The target is a DUF3052 domain-containing protein.

Target sequence: MSPERVYDKPVIDKLGVFPGARVAVMGVADPDFRAALEAHTQDITDGAPLPGTDLIFLAADSLAELASLGELERALKPNGAIWVVSRKGKAATIRDVDVIGAAKAAGLVDNKVVAFSPTHTALRLVIPRARRPATARR

Starting nanobody, numbered sequentially rather than by an antibody scheme: EVQLVESGGGVVQPGRSLRLSCAASGFDISEYSMHWVRQAPGKGLEWIGNIMYGSRTKYNPSLKSLVTISRDDSTNTLYLQMNSLRAEDTAIYYCARIGDYDYELAYWGKGTLVTVSS

Every structure and outcome here reflects a computed view of the interface, not a laboratory measurement.

Predicted effect on affinity of Asp28Lys, in the binder's CDR1: detrimental. Asp28 rests against target Tyr7 and forms a salt bridge with target Lys14. The lysine keeps the Tyr7 contact and pairs with target Asp8, but it also brings a positive charge close to Lys14, which probably costs more than the new pair returns. Binder Tyr103 also loses its packing against target Asp110. The starting nanobody remains the working design.

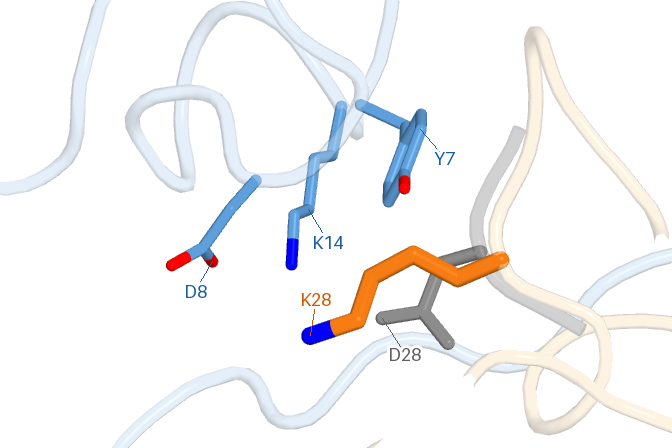
Asp28Lys beside target Tyr7, Asp8 and Lys14, with the old side chain gray, the new one orange and target residues blue. Throughout, dashed lines are the polar contacts of just the one model drawn; the discussion ignores those that don't recur across predictions.

My read on Tyr53Asn, in CDR2: probably a loss in affinity. Tyr53 hydrogen-bonds to the side chain and backbone of target Asp110 and lies against target Val113 and Leu123. Asparagine keeps Val113 and bonds to target Asp96, but gives up Asp110 and Leu123. It seems too short to span the patch that tyrosine covers.

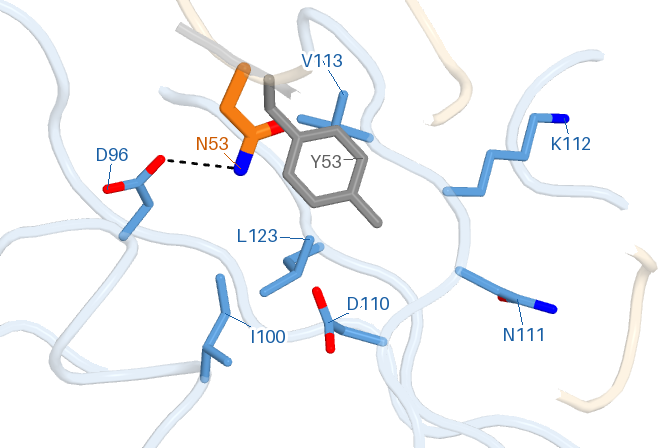
Tyr53Asn with target Asp96, Asp110, Val113 and Leu123.

With Tyr53Met, Arg56Phe and Tyr103Gln in place, the binder is predicted to fall far below the working design. Met53 retains only target Val113, having no hydroxyl to offer Asp110. Phe56 loses the arginine's salt bridge to target Asp96 and finds no lasting partner. In CDR3, Gln103 preserves the contact with target Val109 and the hydrogen bonds to Asp110. The visible losses lie mostly in CDR2, although this candidate does not separate the mutations.

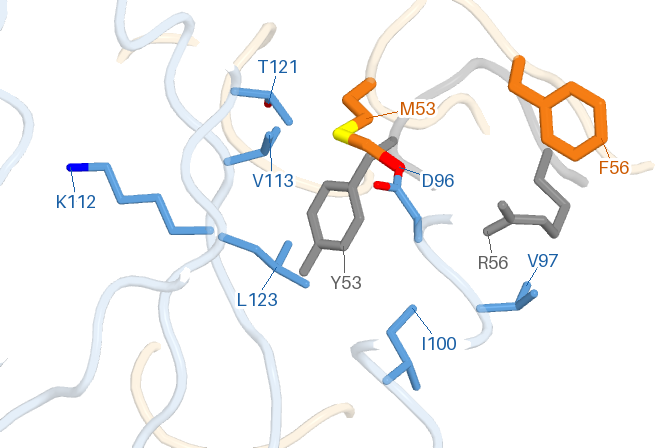
Tyr53Met and Arg56Phe near target Asp96, Val113 and Leu123.

There is reason to expect that Asp28Ser, Glu31Lys and Ile98Thr together make binding much weaker. The candidate has no reliable placement on the target, so only the old contacts can be read. Binder Asp28 and Glu31 both pair with target Lys14, Glu31 also pairs with target Lys112, and Ile98 leans on target Asn111. Removing one negative charge and reversing another plausibly spoils the match to these lysines.

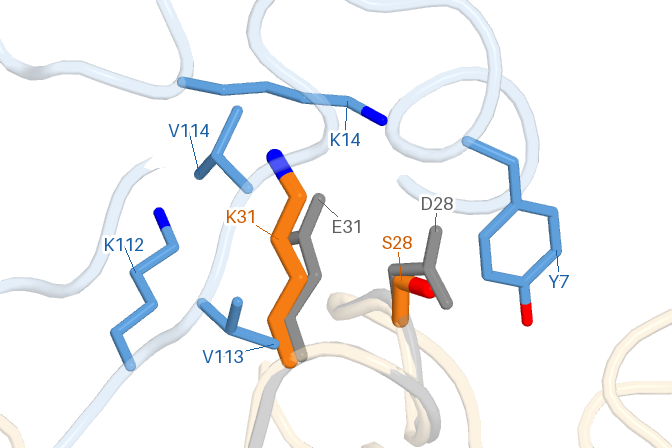
Glu31Lys and Asp28Ser laid onto the working design's pose, near target Tyr7, Lys14 and Lys112.

On this prediction, Arg56Val, Gly99Ala and Tyr101Val would weaken binding greatly. How this candidate would dock is uncertain. Val56 cannot form a salt bridge with target Asp96, and Val101 lacks the ring that lies against target Asn79 and Val126. Gly99 only grazes target Asn111, but replacing it may restrict the shape of CDR3.

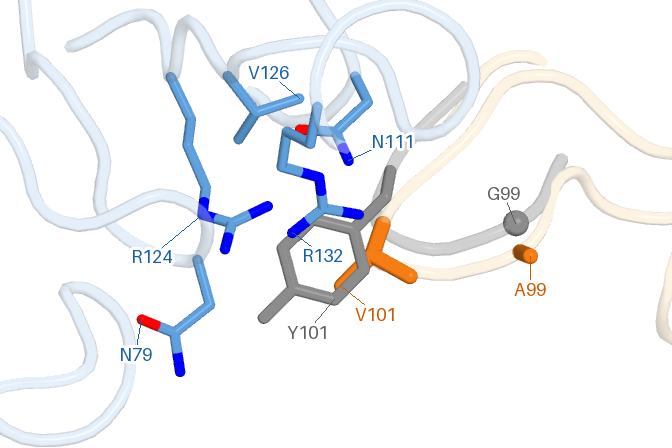
Tyr101Val and Gly99Ala overlaid on the working design's pose, with target Asn79, Asn111 and Val126.

Expected effect on affinity of Ser55Gly, Lys58Tyr and Ile98Val: detrimental. Binder positions 55 and 58 make no lasting contact with the target before or after. Val98, one carbon smaller than isoleucine, only brushes target Asn111, and binder Tyr103 loses its hydrogen bond to the backbone of target Asp110. A looser CDR3 is one reading, though the CDR2 mutations could act indirectly.

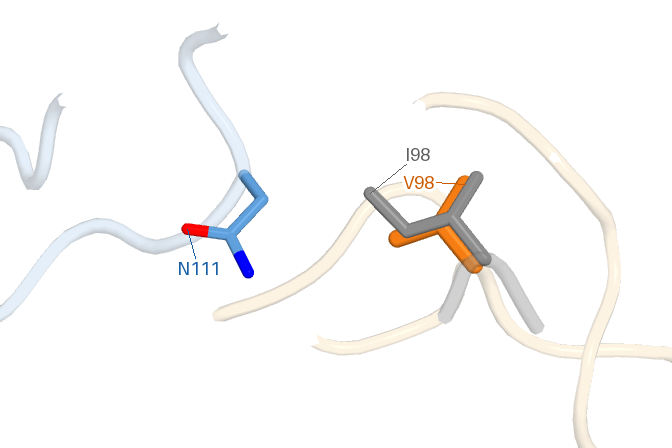
Ile98Val beside target Asn111.

My read on Arg56Gly, Asp102Ser and Glu104Asp: a likely loss in modelled affinity. Gly56 gives up the salt bridge to target Asp96. Asp102 lightly touches target Val109 and Arg129, whereas serine reaches only Val109, and binder position 104 has no steady partner either way. Lost charge pairing may contribute, as may a more flexible CDR2.

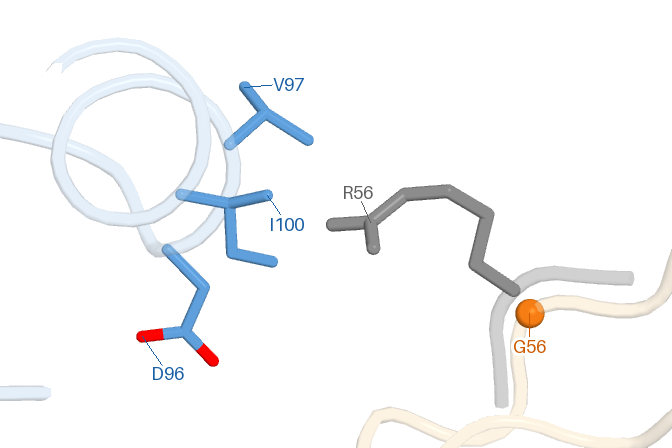
Arg56Gly with target Asp96, Val97 and Ile100.

With Phe27Met, Tyr53Thr and Arg56Lys in place, the binder is expected to underperform the working design by a wide margin. No dependable bound arrangement emerges. Phe27 only skims target Val6 and Tyr7, and Lys56 keeps the arginine's charge. Threonine, however, is probably too short to reach across target Asp110, Val113 and Leu123. That fits the Tyr53Asn result without proving that position 53 is responsible here.

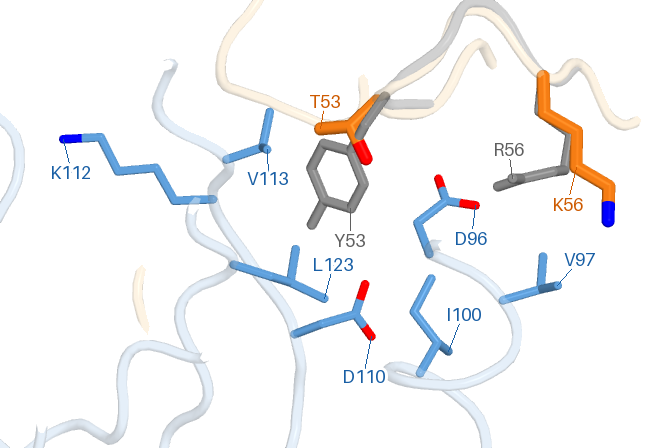
Tyr53Thr and Arg56Lys laid onto the working design's pose, near target Asp96, Asp110, Val113 and Leu123.

There is reason to expect that Gly99Arg, Tyr101Pro and Tyr103Leu make binding far weaker. The prediction does not settle on a complex. Arginine adds bulk where there was no side chain, proline constrains the backbone and removes the aromatic ring beside target Asn79 and Val126, and leucine's side chain cannot hydrogen-bond to target Asp110. Together they may distort CDR3.

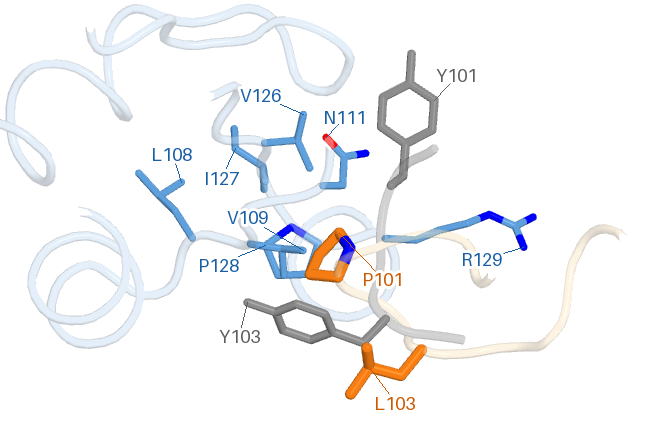
Tyr101Pro and Tyr103Leu overlaid on the working design's pose, with target Val109, Asn111 and Val126.

On this prediction, Glu31Tyr, Met52Tyr and Tyr103Asp would make binding much weaker. The new contacts are too uncertain to read. Tyr31 removes the charge that pairs with target Lys14 and Lys112, and Tyr52 enlarges a residue that just reaches target Ile100. Asp103 would put a negative charge near target Asp110, where repulsion is plausible.

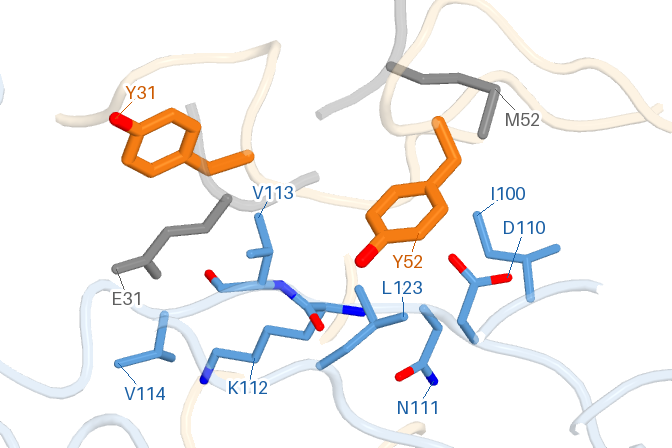
Glu31Tyr and Met52Tyr with target Ile100, Lys112 and Val113.

Predicted effect on affinity of Glu31Tyr alone: strongly detrimental. This mutation is enough to leave the binder without a trustworthy pose. Glu31 lies against target Lys14, Lys112 and Val113, forms salt bridges with both lysines, and makes a backbone-to-backbone hydrogen bond with Val113. It appears to be an anchor that a bulky neutral ring cannot replace.

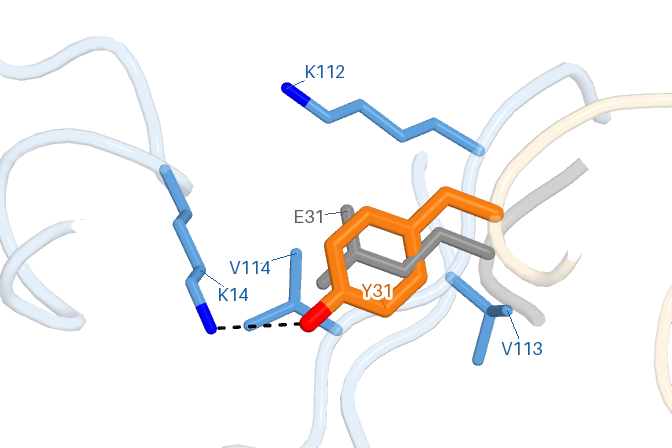
Glu31Tyr among target Lys14, Lys112, Val113 and Val114.

My read on Ile98Val alone: probably a large loss in computed affinity. Valine still meets target Asn111, but the binder shifts. Binder Ser33 gains packing and a backbone hydrogen bond with Asn111, while Arg56 trades its salt bridge to target Asp96 for contact with target Ile100. Binder Glu31 no longer nestles against target Lys112 and Val113. Isoleucine may help seat the whole binder, though the contacts do not explain why the same mutation costs less alongside Ser55Gly and Lys58Tyr.

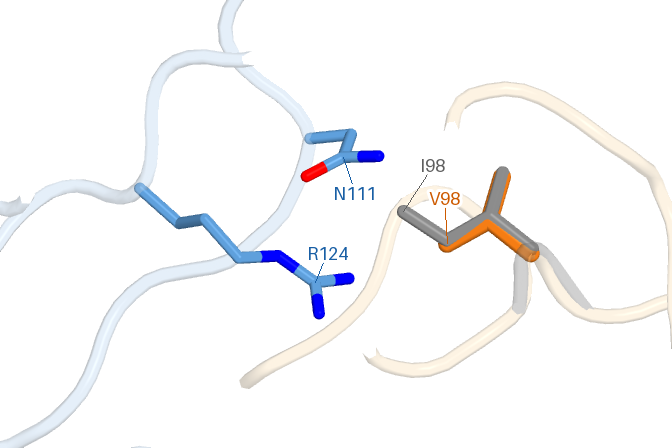
Ile98Val near target Asn111 and Arg124, with the old binder laid onto the new pose.

With Tyr103Thr in place, the binder is predicted to outbind the working design. Threonine keeps the contact with target Val109 but drops the packing and hydrogen bonds with Asp110. Binder Asp102 now settles against target Arg129, while binder Tyr101 leaves target Val126. The contacts do not readily explain a gain, but a smaller residue may let CDR3 sit more comfortably. This candidate becomes the working design.

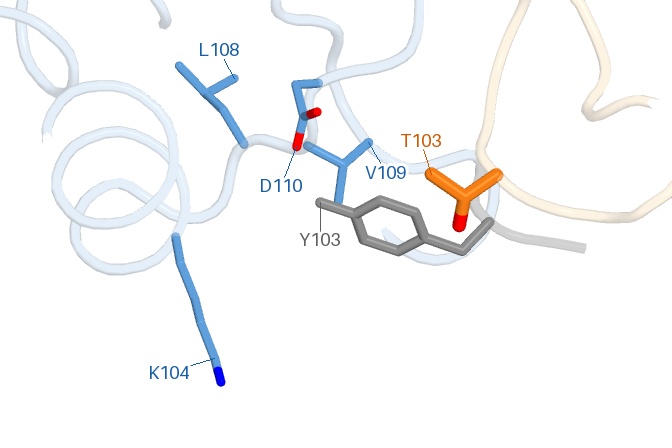
Tyr103Thr with target Lys104, Leu108, Val109 and Asp110.

There is reason to expect that Ser30Asp, Lys58Glu and Thr103Tyr make binding much weaker. Binder position 30 still only grazes target Val113, and position 58 still has no steady partner. The restored Tyr103 touches target Val109 and hydrogen-bonds to Asp110, and binder Asp28 gains packing against target Tyr7, so the contacts do not account for the drop. Undoing Tyr103Thr probably contributes, and the added negative charge may too. Thr103 stays.

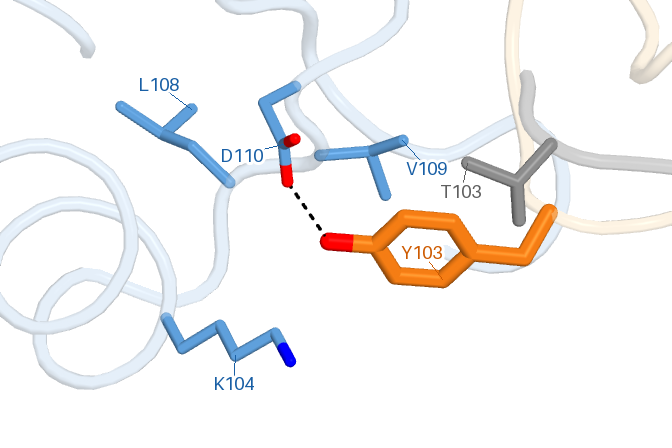
Thr103Tyr with target Lys104, Leu108, Val109 and Asp110.

On this prediction, Ser30Asn, Arg56Thr and Tyr101Phe would make binding stronger. Phe101 keeps the backbone hydrogen bond to target Arg132 that Tyr101 makes in the working design, and adds packing against target Asn79. Binder Asp100 also comes to rest on target Arg124. Asn30 remains marginal at target Val113, Thr56 gives up the salt bridge to target Asp96, and binder Glu31 loses its bridge to target Lys112. A snugger CDR3 may outweigh those losses, but no single mutation can take the credit. All three are carried forward.

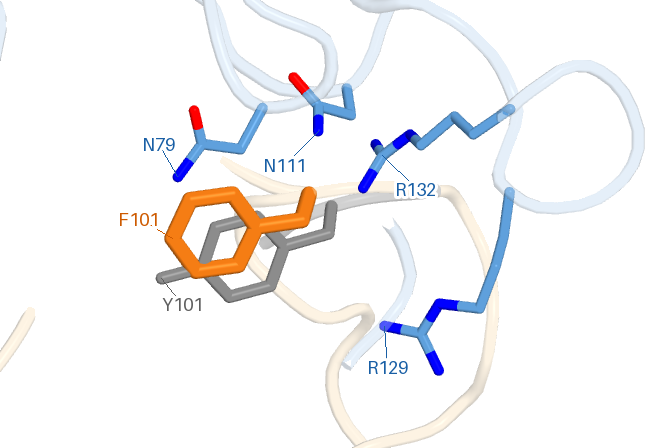
Tyr101Phe with target Asn79, Asn111, Arg129 and Arg132.

The best design overall carries Ser30Asn, Arg56Thr, Tyr101Phe and Tyr103Thr. Its interface is modelled with confidence, and it is predicted to bind far better than the starting nanobody.

Final sequence: EVQLVESGGGVVQPGRSLRLSCAASGFDINEYSMHWVRQAPGKGLEWIGNIMYGSTTKYNPSLKSLVTISRDDSTNTLYLQMNSLRAEDTAIYYCARIGDFDTELAYWGKGTLVTVSS

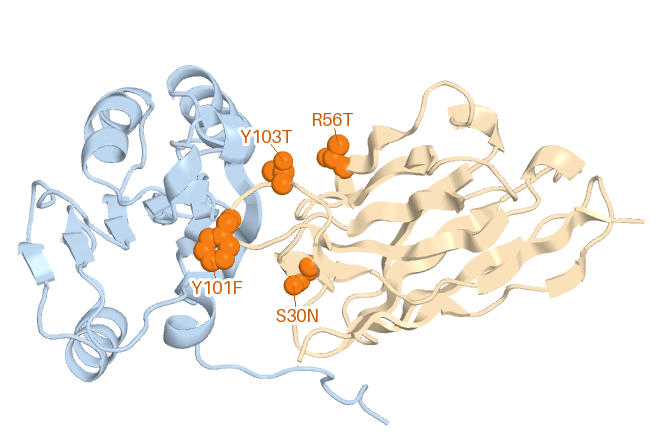
The final complex, with the target pale blue, the binder pale orange and the side chains that differ from the start as orange spheres.

The predictions favor acidic residues at binder positions 28 and 31, facing target Lys14, with Glu31 also bonded backbone to backbone with target Val113 and Tyr32 lying against target Lys112. At position 53 they favor tyrosine, whose hydroxyl can reach target Asp110 while its ring covers Val113 and Leu123.

In CDR3, they favor isoleucine at 98 against target Asn111, and threonine over tyrosine at 103 against target Val109. The best design also sets Phe101 against target Asn79, Asp100 against target Arg124, and Asp102 and Glu104 against target Arg129, though none of these is tested alone. The salt bridge from binder position 56 and the hydrogen bonds from 103 appear dispensable. The changes to avoid are a positive charge near target Lys14, a bulky neutral residue at 31, a shorter side chain at 53 or 98 and, more tentatively, any replacement of Gly99.